# Side-chain swaps in a nanobody against a putative integrase-resolvase

A helix-borne methionine, met by three nonpolar side chains of the starting nanobody, marks the site on this target, a putative site-specific integrase-resolvase from Paracoccaceae (possibly one domain of it). All structures and binding outcomes here come from computation, not experiment.

Target sequence: MNAPEYRPPPHDANADPLLSDWMDRQELAETLGISVETLRRWQAQGIGPPLAKLGRRVLYRREAVRQWMVTREMGWGESQ

Starting nanobody: EVQLVESGGGLVQAGGSLRLSCVASGITVEDDILAWYRQPPGNERDWVATIFRGWIRYADSVKGRFTVSRDNAKNTLYLQMNSLEPEDTATYYCWDLVNAIWGQGTLVTVSS

Predicted structure:
């Protein structure tokens, strides 16, 4: 288990240098301002950000989330 | 190489306003998912707001009082804070989701 960073990172509790480009569902939901249940619903509907399973964990690659958001930009509204 | 530098914090009376700035280098603020977080003294950090192009979201505790915006020409993210309350006292951090990087923070103290 790698030592945590000394910076106050929002979601670095599971930091592994090999997985630094990935975030779990909790971190993504918080940062996007949506619920974990919304992400689960999107996954079940096949419309959410790309994800990978590593064992039993669901992980999202940070750059893939950004690219997914770009493809959906036309469907965004205002701040809600 | 990615660097975020916050500024604009200070001491303000309850009911007052402040605008925080986050100047970015090594990224383009329009092309990255950027957020404001805050860490009250002695507590865990809290998410405040996120902006990526037209995607804008706020924590319920700040909705209607805080506005996030960006100036692409200056590569700068802003947080306009109005109707400040003592509970808004915290160190405010700018955060880049893609690179998992934040700055050193800027302290906001709201006195009653």
């Amino acid at each position: 288990m790698n030592a945590p960073e000394y910076r106050p990172p929002p979601h670095d509790a599971n930091a592994d240098p090999l997985l630094s480009d990935w975030m779990d569902r909790q971190e993504l939901a918080e940062t996007l301002g949506i619920s974990v249940e919304t992400l689960r619903r999107w996954q079940a509907q096949g419309i959410g950000p790309p994800l990978a399973k590593l064992g039993r964990r669901v992980l999202y690659r940070r750059e893939a989330v950004r690219q997914w958001m770009v493809t959906r930009e036309m469907g965004w509204g205002e701040s809600q | 190489e990615v660097q975020l530098v916050e500024s604009g914090g200070g001491l303000v009376q309850a009911g007052g306003s402040l605008r925080l700035s986050c100047v970015a280098s090594g990224i383009t603020v329009e092309d990255d998912i950027l957020a404001w977080y805050r860490q009250p003294p002695g507590n865990e950090r809290d998410w405040v707001a996120t902006i990526f192009r037209g995607w804008i979201r706020y924590a319920d505790s700040v909705k209607g009082r805080f506005t996030v915006s960006r100036d692409n020409a200056k590569n700068t993210l802003y947080l306009q804070m109005n109707s400040l309350e003592p509970e808004d006292t915290a160190t405010y951090y700018c955060w880049d989701l893609v690179n998992a990087i934040w700055g050193q923070g800027t302290l906001v103290t709201v006195s009653s």

Residues are numbered sequentially along each chain, not by an antibody scheme. Each round modifies the parent, the best design so far, and is compared with it.

## 1. T50I

In the binder's CDR2, T50 rests against target T31 and hydrogen-bonds to its backbone. With isoleucine, predicted affinity falls. The variant cannot be placed reliably, but losing the hydroxyl, and thus the hydrogen bond, is a likely cause.

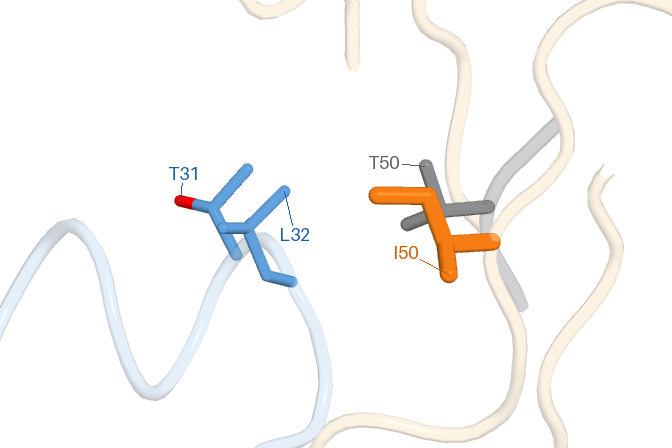
T50I, with the old side chain in gray, the new one in orange, and target T31 and L32 in blue. Each close-up shows one of several predicted models, with close polar atoms joined by dashes; the text follows the consensus of the predictions, so the two can differ.

## 2. D32E+I56T

Binder D32, in CDR1, grazes target R66, while I56 in CDR2 has no consistent contact. Computed binding goes down. E32 forms a salt bridge with R66, but binder F52 loses R66, and binder W55 loses target I34 and its hydrogen bond to L32. These losses may outweigh the new charge pair.

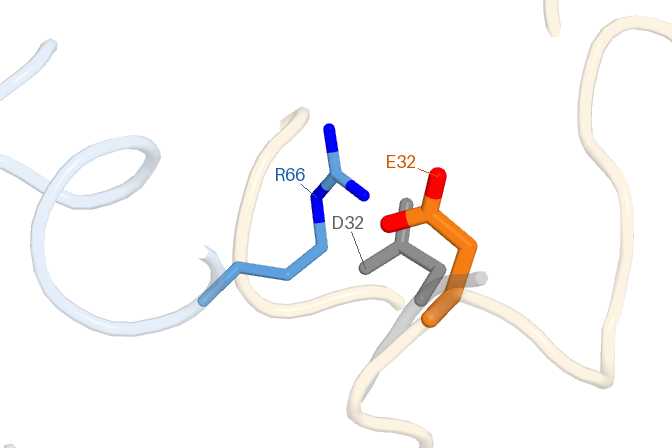
D32E beside target R66.

## 3. F52Y

F52 in CDR2 lies against target R66, M69 and V70. Predicted affinity is far lower with tyrosine, and no dependable pose emerges. The swap adds only a hydroxyl, which suggests that this largely nonpolar patch lacks the room or a partner for it.

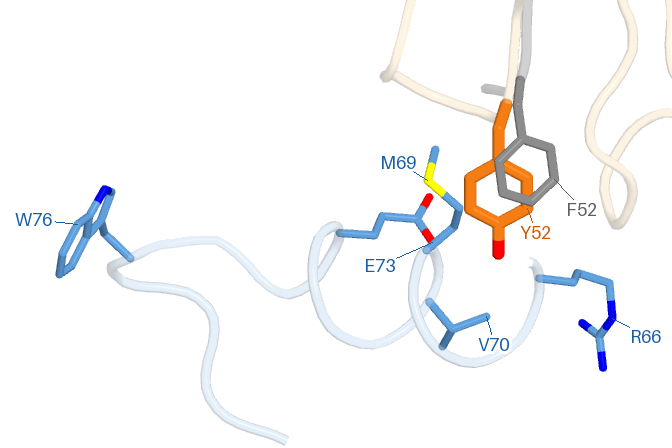
F52Y near target R66, M69 and V70.

## 4. R53P

Binder R53, next along CDR2, touches target E73. Computed binding goes down sharply. The new contacts are uncertain, but proline removes a long side chain and restricts the backbone, possibly distorting the loop.

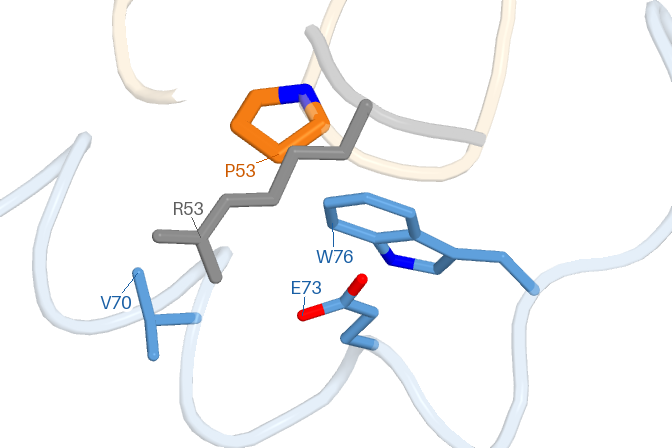
R53P overlaid on the parent's pose, with target V70, E73 and W76.

## 5. I33T

I33 in CDR1 sits against target R66 and M69. Predicted affinity falls steeply, leaving no trustworthy model of the complex. Threonine keeps the branched shape but is smaller and more polar, and probably covers the methionine poorly.

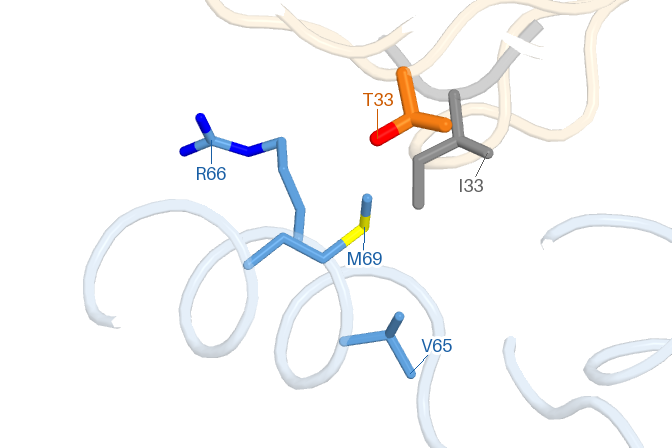
I33T with target V65, R66 and M69.

## 6. F52L+R53K

Binder F52 covers target R66, M69 and V70, and binder R53 meets E73. Predicted affinity is much lower, and the pose is unresolved. Both swaps preserve broad chemical character, so shape may matter, although neither can be blamed individually.

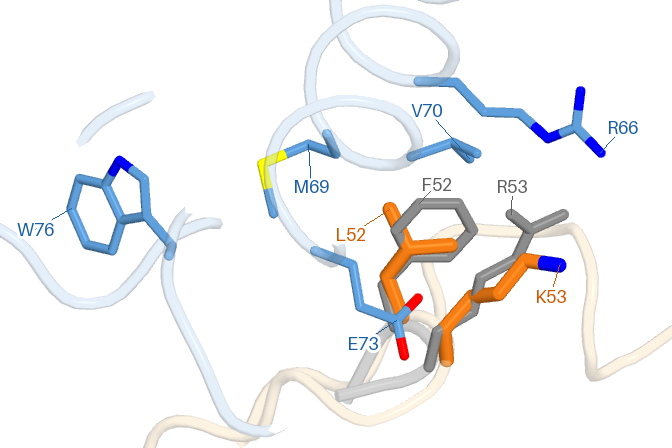
F52L+R53K facing target R66, M69, V70 and E73.

## 7. R53W+I56V

In the parent, R53 contacts target E73 and I56 has no lasting partner. Computed binding goes down markedly. No reliable contacts are available to explain it; a bulky indole at the interface seems a likelier cause than the trimming of I56.

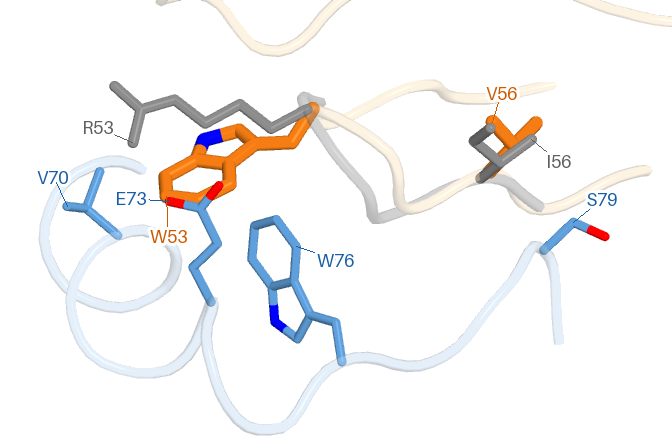
R53W+I56V overlaid on the parent's pose, near target V70, E73 and W76.

## 8. A100T

A100 in CDR3 touches target R62. Predicted affinity rises, and A100T is carried forward. T100 still meets R62, while binder Q39 gains contact with target Y6 and binder W95 with target T31. The larger side chain may adjust how the nanobody sits, since its own contact does not explain the gain.

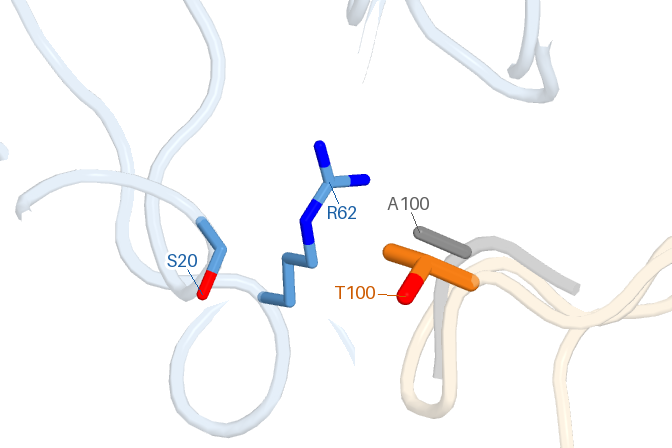
A100T beside target S20 and R62.

## 9. I33Q+R53L

Binder I33 contacts target R66 and M69, and in this parent R53 forms a salt bridge with target E73. Predicted affinity falls a long way, with no credible pose. Added polarity beside M69 and loss of the charge pair could each contribute.

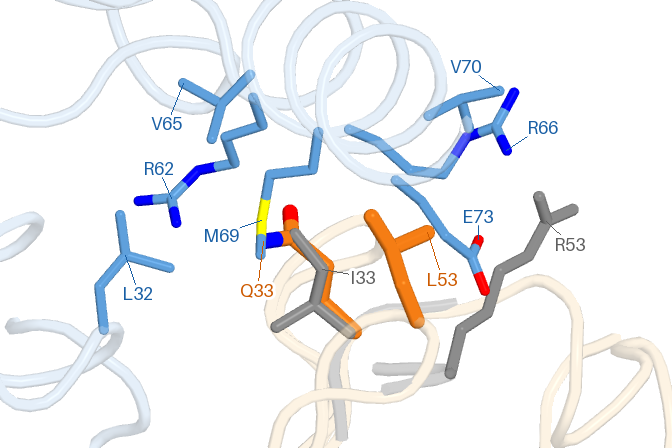
I33Q+R53L overlaid on the parent's pose, with target R66, M69 and E73.

## 10. D32W+V98W

Binder D32 brushes target R66, and V98 in CDR3 lies against the same arginine. Computed binding goes down heavily. The variant's placement is uncertain, but two tryptophans plausibly overcrowd the space around R66.

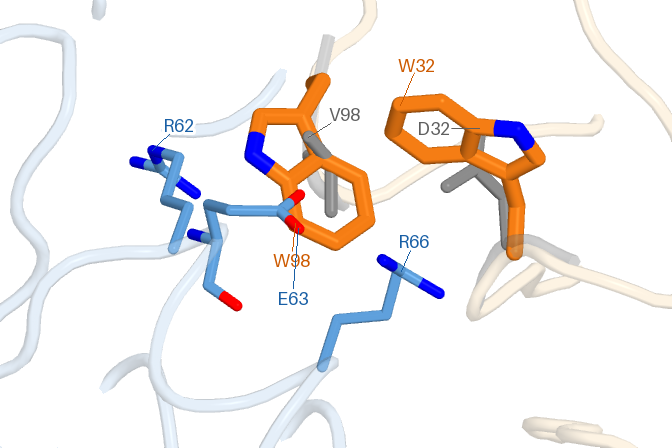
D32W+V98W overlaid on the parent's pose, with target R62, E63 and R66.

## 11. G54S+L97N

G54 in CDR2 scarcely reaches target E73. L97 in CDR3 contacts target M23, T31 and R62, and its backbone hydrogen-bonds to R62. Predicted affinity is higher, and both swaps enter the parent.

S54 hydrogen-bonds to E73 through both backbone and side chain, while N97 still touches M23 and R62. The new bonds may offset several losses, including binder Y37's hydrogen bond to T31 and the contacts of binder Q39 and W55 with target Y6 and I34, respectively. This round does not separate the two swaps.

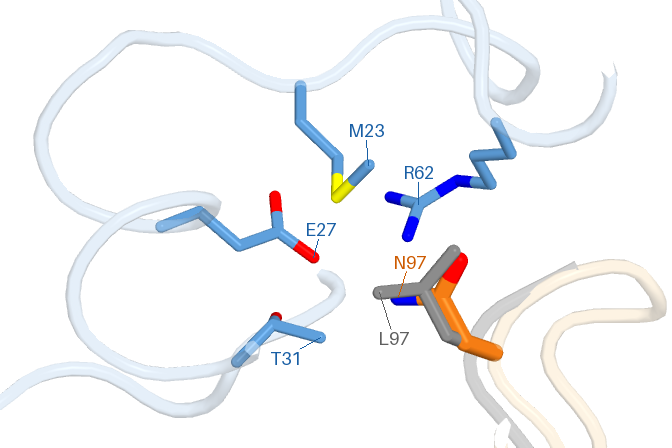
L97N among target M23, E27, T31 and R62.

## 12. D32G+T50K

Binder D32 has only a glancing contact with target R66, whereas T50 hydrogen-bonds to the backbone of target T31. Predicted affinity is far lower, and no pose is convincing. Lysine may be too long for the threonine's place, and glycine may loosen CDR1.

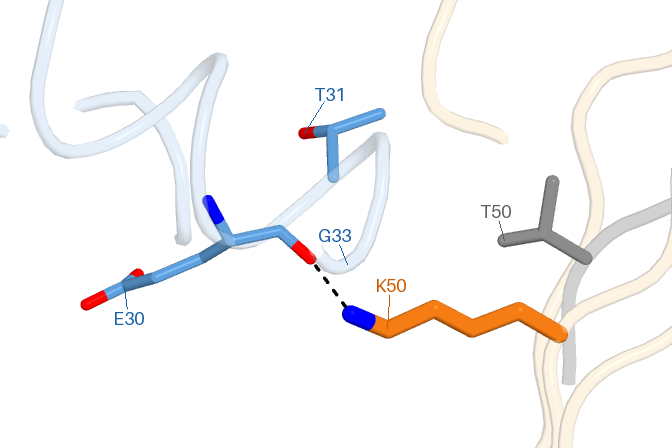
T50K with target E30, T31 and G33.

## 13. D31S+T100R

Binder D31 hydrogen-bonds to target R66 through its backbone, and T100 rests on target R62. Computed binding goes up, so both swaps are kept.

S31 preserves the backbone bond. R100 reaches target S20, hydrogen-bonding to its side chain and backbone, while still touching R62. Binder W55 regains target I34, and binder V98 picks up R62. The bonds to S20 plausibly compensate for placing two positive charges close together, though D31S may also contribute.

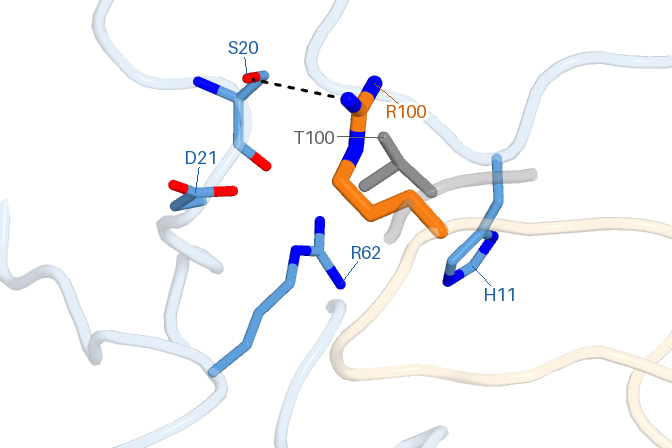
T100R near target H11, S20, D21 and R62.

## 14. W55S+R100S

W55 in CDR2 spans target L32, I34 and M69 and hydrogen-bonds to the L32 backbone; binder R100 engages S20 and R62. Predicted affinity falls sharply, and the complex is poorly defined. Serine is probably too short to maintain either set of contacts.

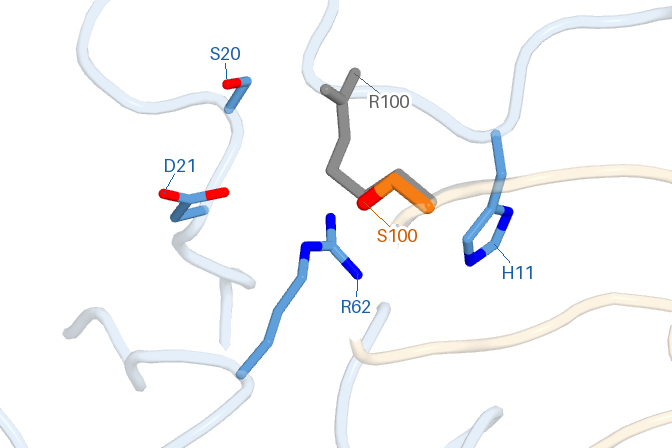
R100S overlaid on the parent's pose, with target H11, S20, D21 and R62.

## 15. R53W+R57T

Binder R53 now lies against target V70, and R57, also in CDR2, against target L32 and G33. Computed binding goes down greatly. The pose shifts: W53 meets E73, T57 retains only L32, and binder W55 loses I34 and its hydrogen bond to L32. As in round 2, disturbing W55 may account for part of the loss.

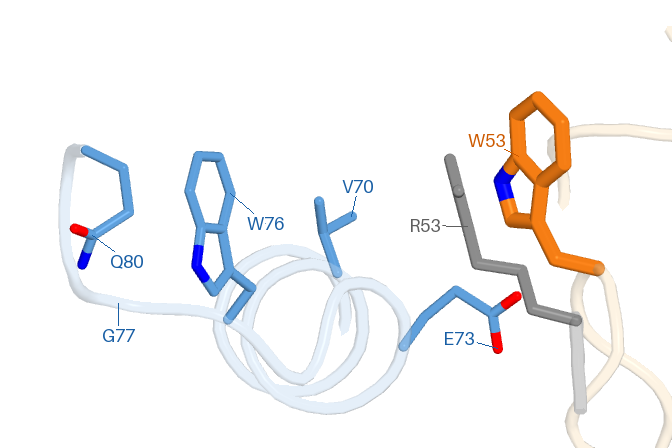
R53W beside target V70, E73 and W76.

## 16. N97L

Binder N97 touches and hydrogen-bonds to target R62, and this swap restores the original leucine. Predicted affinity is lower. L97 contacts target M23 and T31 and bonds to R62 through its backbone, and binder Y37 recovers its bond to T31. However, binder V98 loses R62, and R100 loses its bond to the S20 side chain. Asparagine is thus preferred in this parent, perhaps because it positions the neighboring CDR3 residues better.

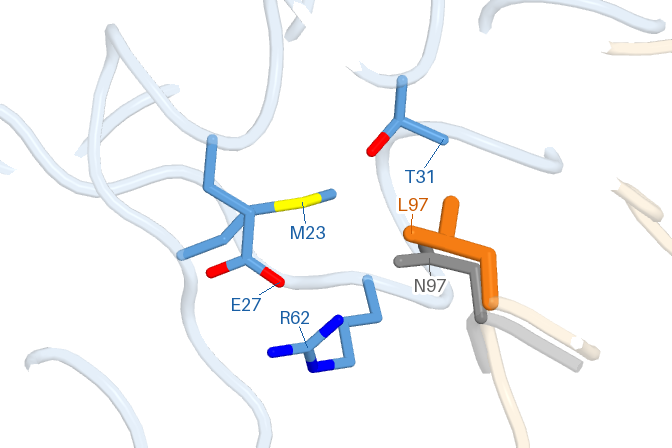
N97L among target M23, E27, T31 and R62.

## 17. W55A

Binder W55 covers target L32, I34 and M69 and bonds to the L32 backbone. With alanine, predicted affinity falls steeply, and no pose can be assigned with confidence. This single swap suggests that the indole is an anchor, supplying both a broad nonpolar face and a hydrogen-bond donor.

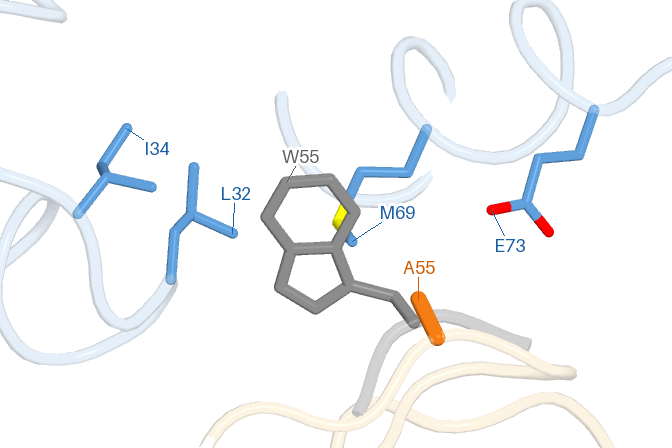
W55A overlaid on the parent's pose, with target L32, I34 and M69.

## The final design and what the target favors

The best design comes from round 13 and carries D31S+G54S+L97N+A100R relative to the start. Its predicted affinity is far higher than the starting nanobody's, and its interface is modelled confidently.

Final nanobody: EVQLVESGGGLVQAGGSLRLSCVASGITVESDILAWYRQPPGNERDWVATIFRSWIRYADSVKGRFTVSRDNAKNTLYLQMNSLEPEDTATYYCWDNVNRIWGQGTLVTVSS

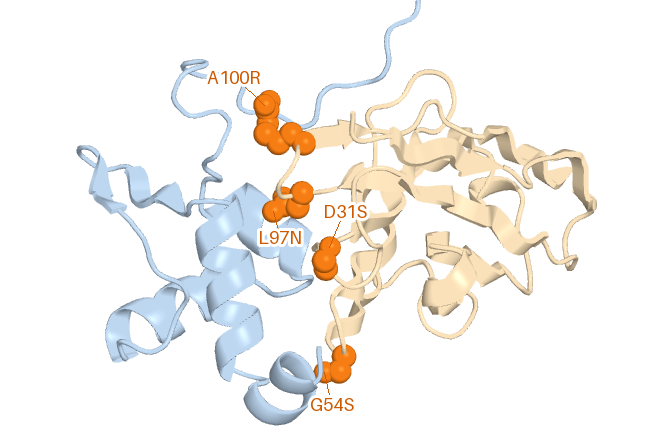
The final complex, with the target in pale blue, the binder in pale orange, and side chains that differ from the start as orange spheres.

The predictions favor a nonpolar core around target M69, made of isoleucine at binder position 33, phenylalanine at 52 and tryptophan at 55. Beside it, they favor threonine at 50, whose hydroxyl can bond to the backbone of target T31. Framework residues, including Y37, R45 and W102, add contacts with the target's P9–H11 loop, but their preferences are untested.

Around the core, the predictions favor hydrogen-bonding side chains: binder S54 toward target E73, N97 toward R62, and R100 toward S20. Of these, only N97 is supported by a single swap. Arginine is best retained at 53, since every variant replacing it has much lower predicted affinity, although most carry a second swap.

The predictions disfavor shrinking the core or making it polar, placing proline at 53, and crowding target R66 with large rings. They also caution against a new salt bridge that comes at the expense of the contacts made by F52 and W55.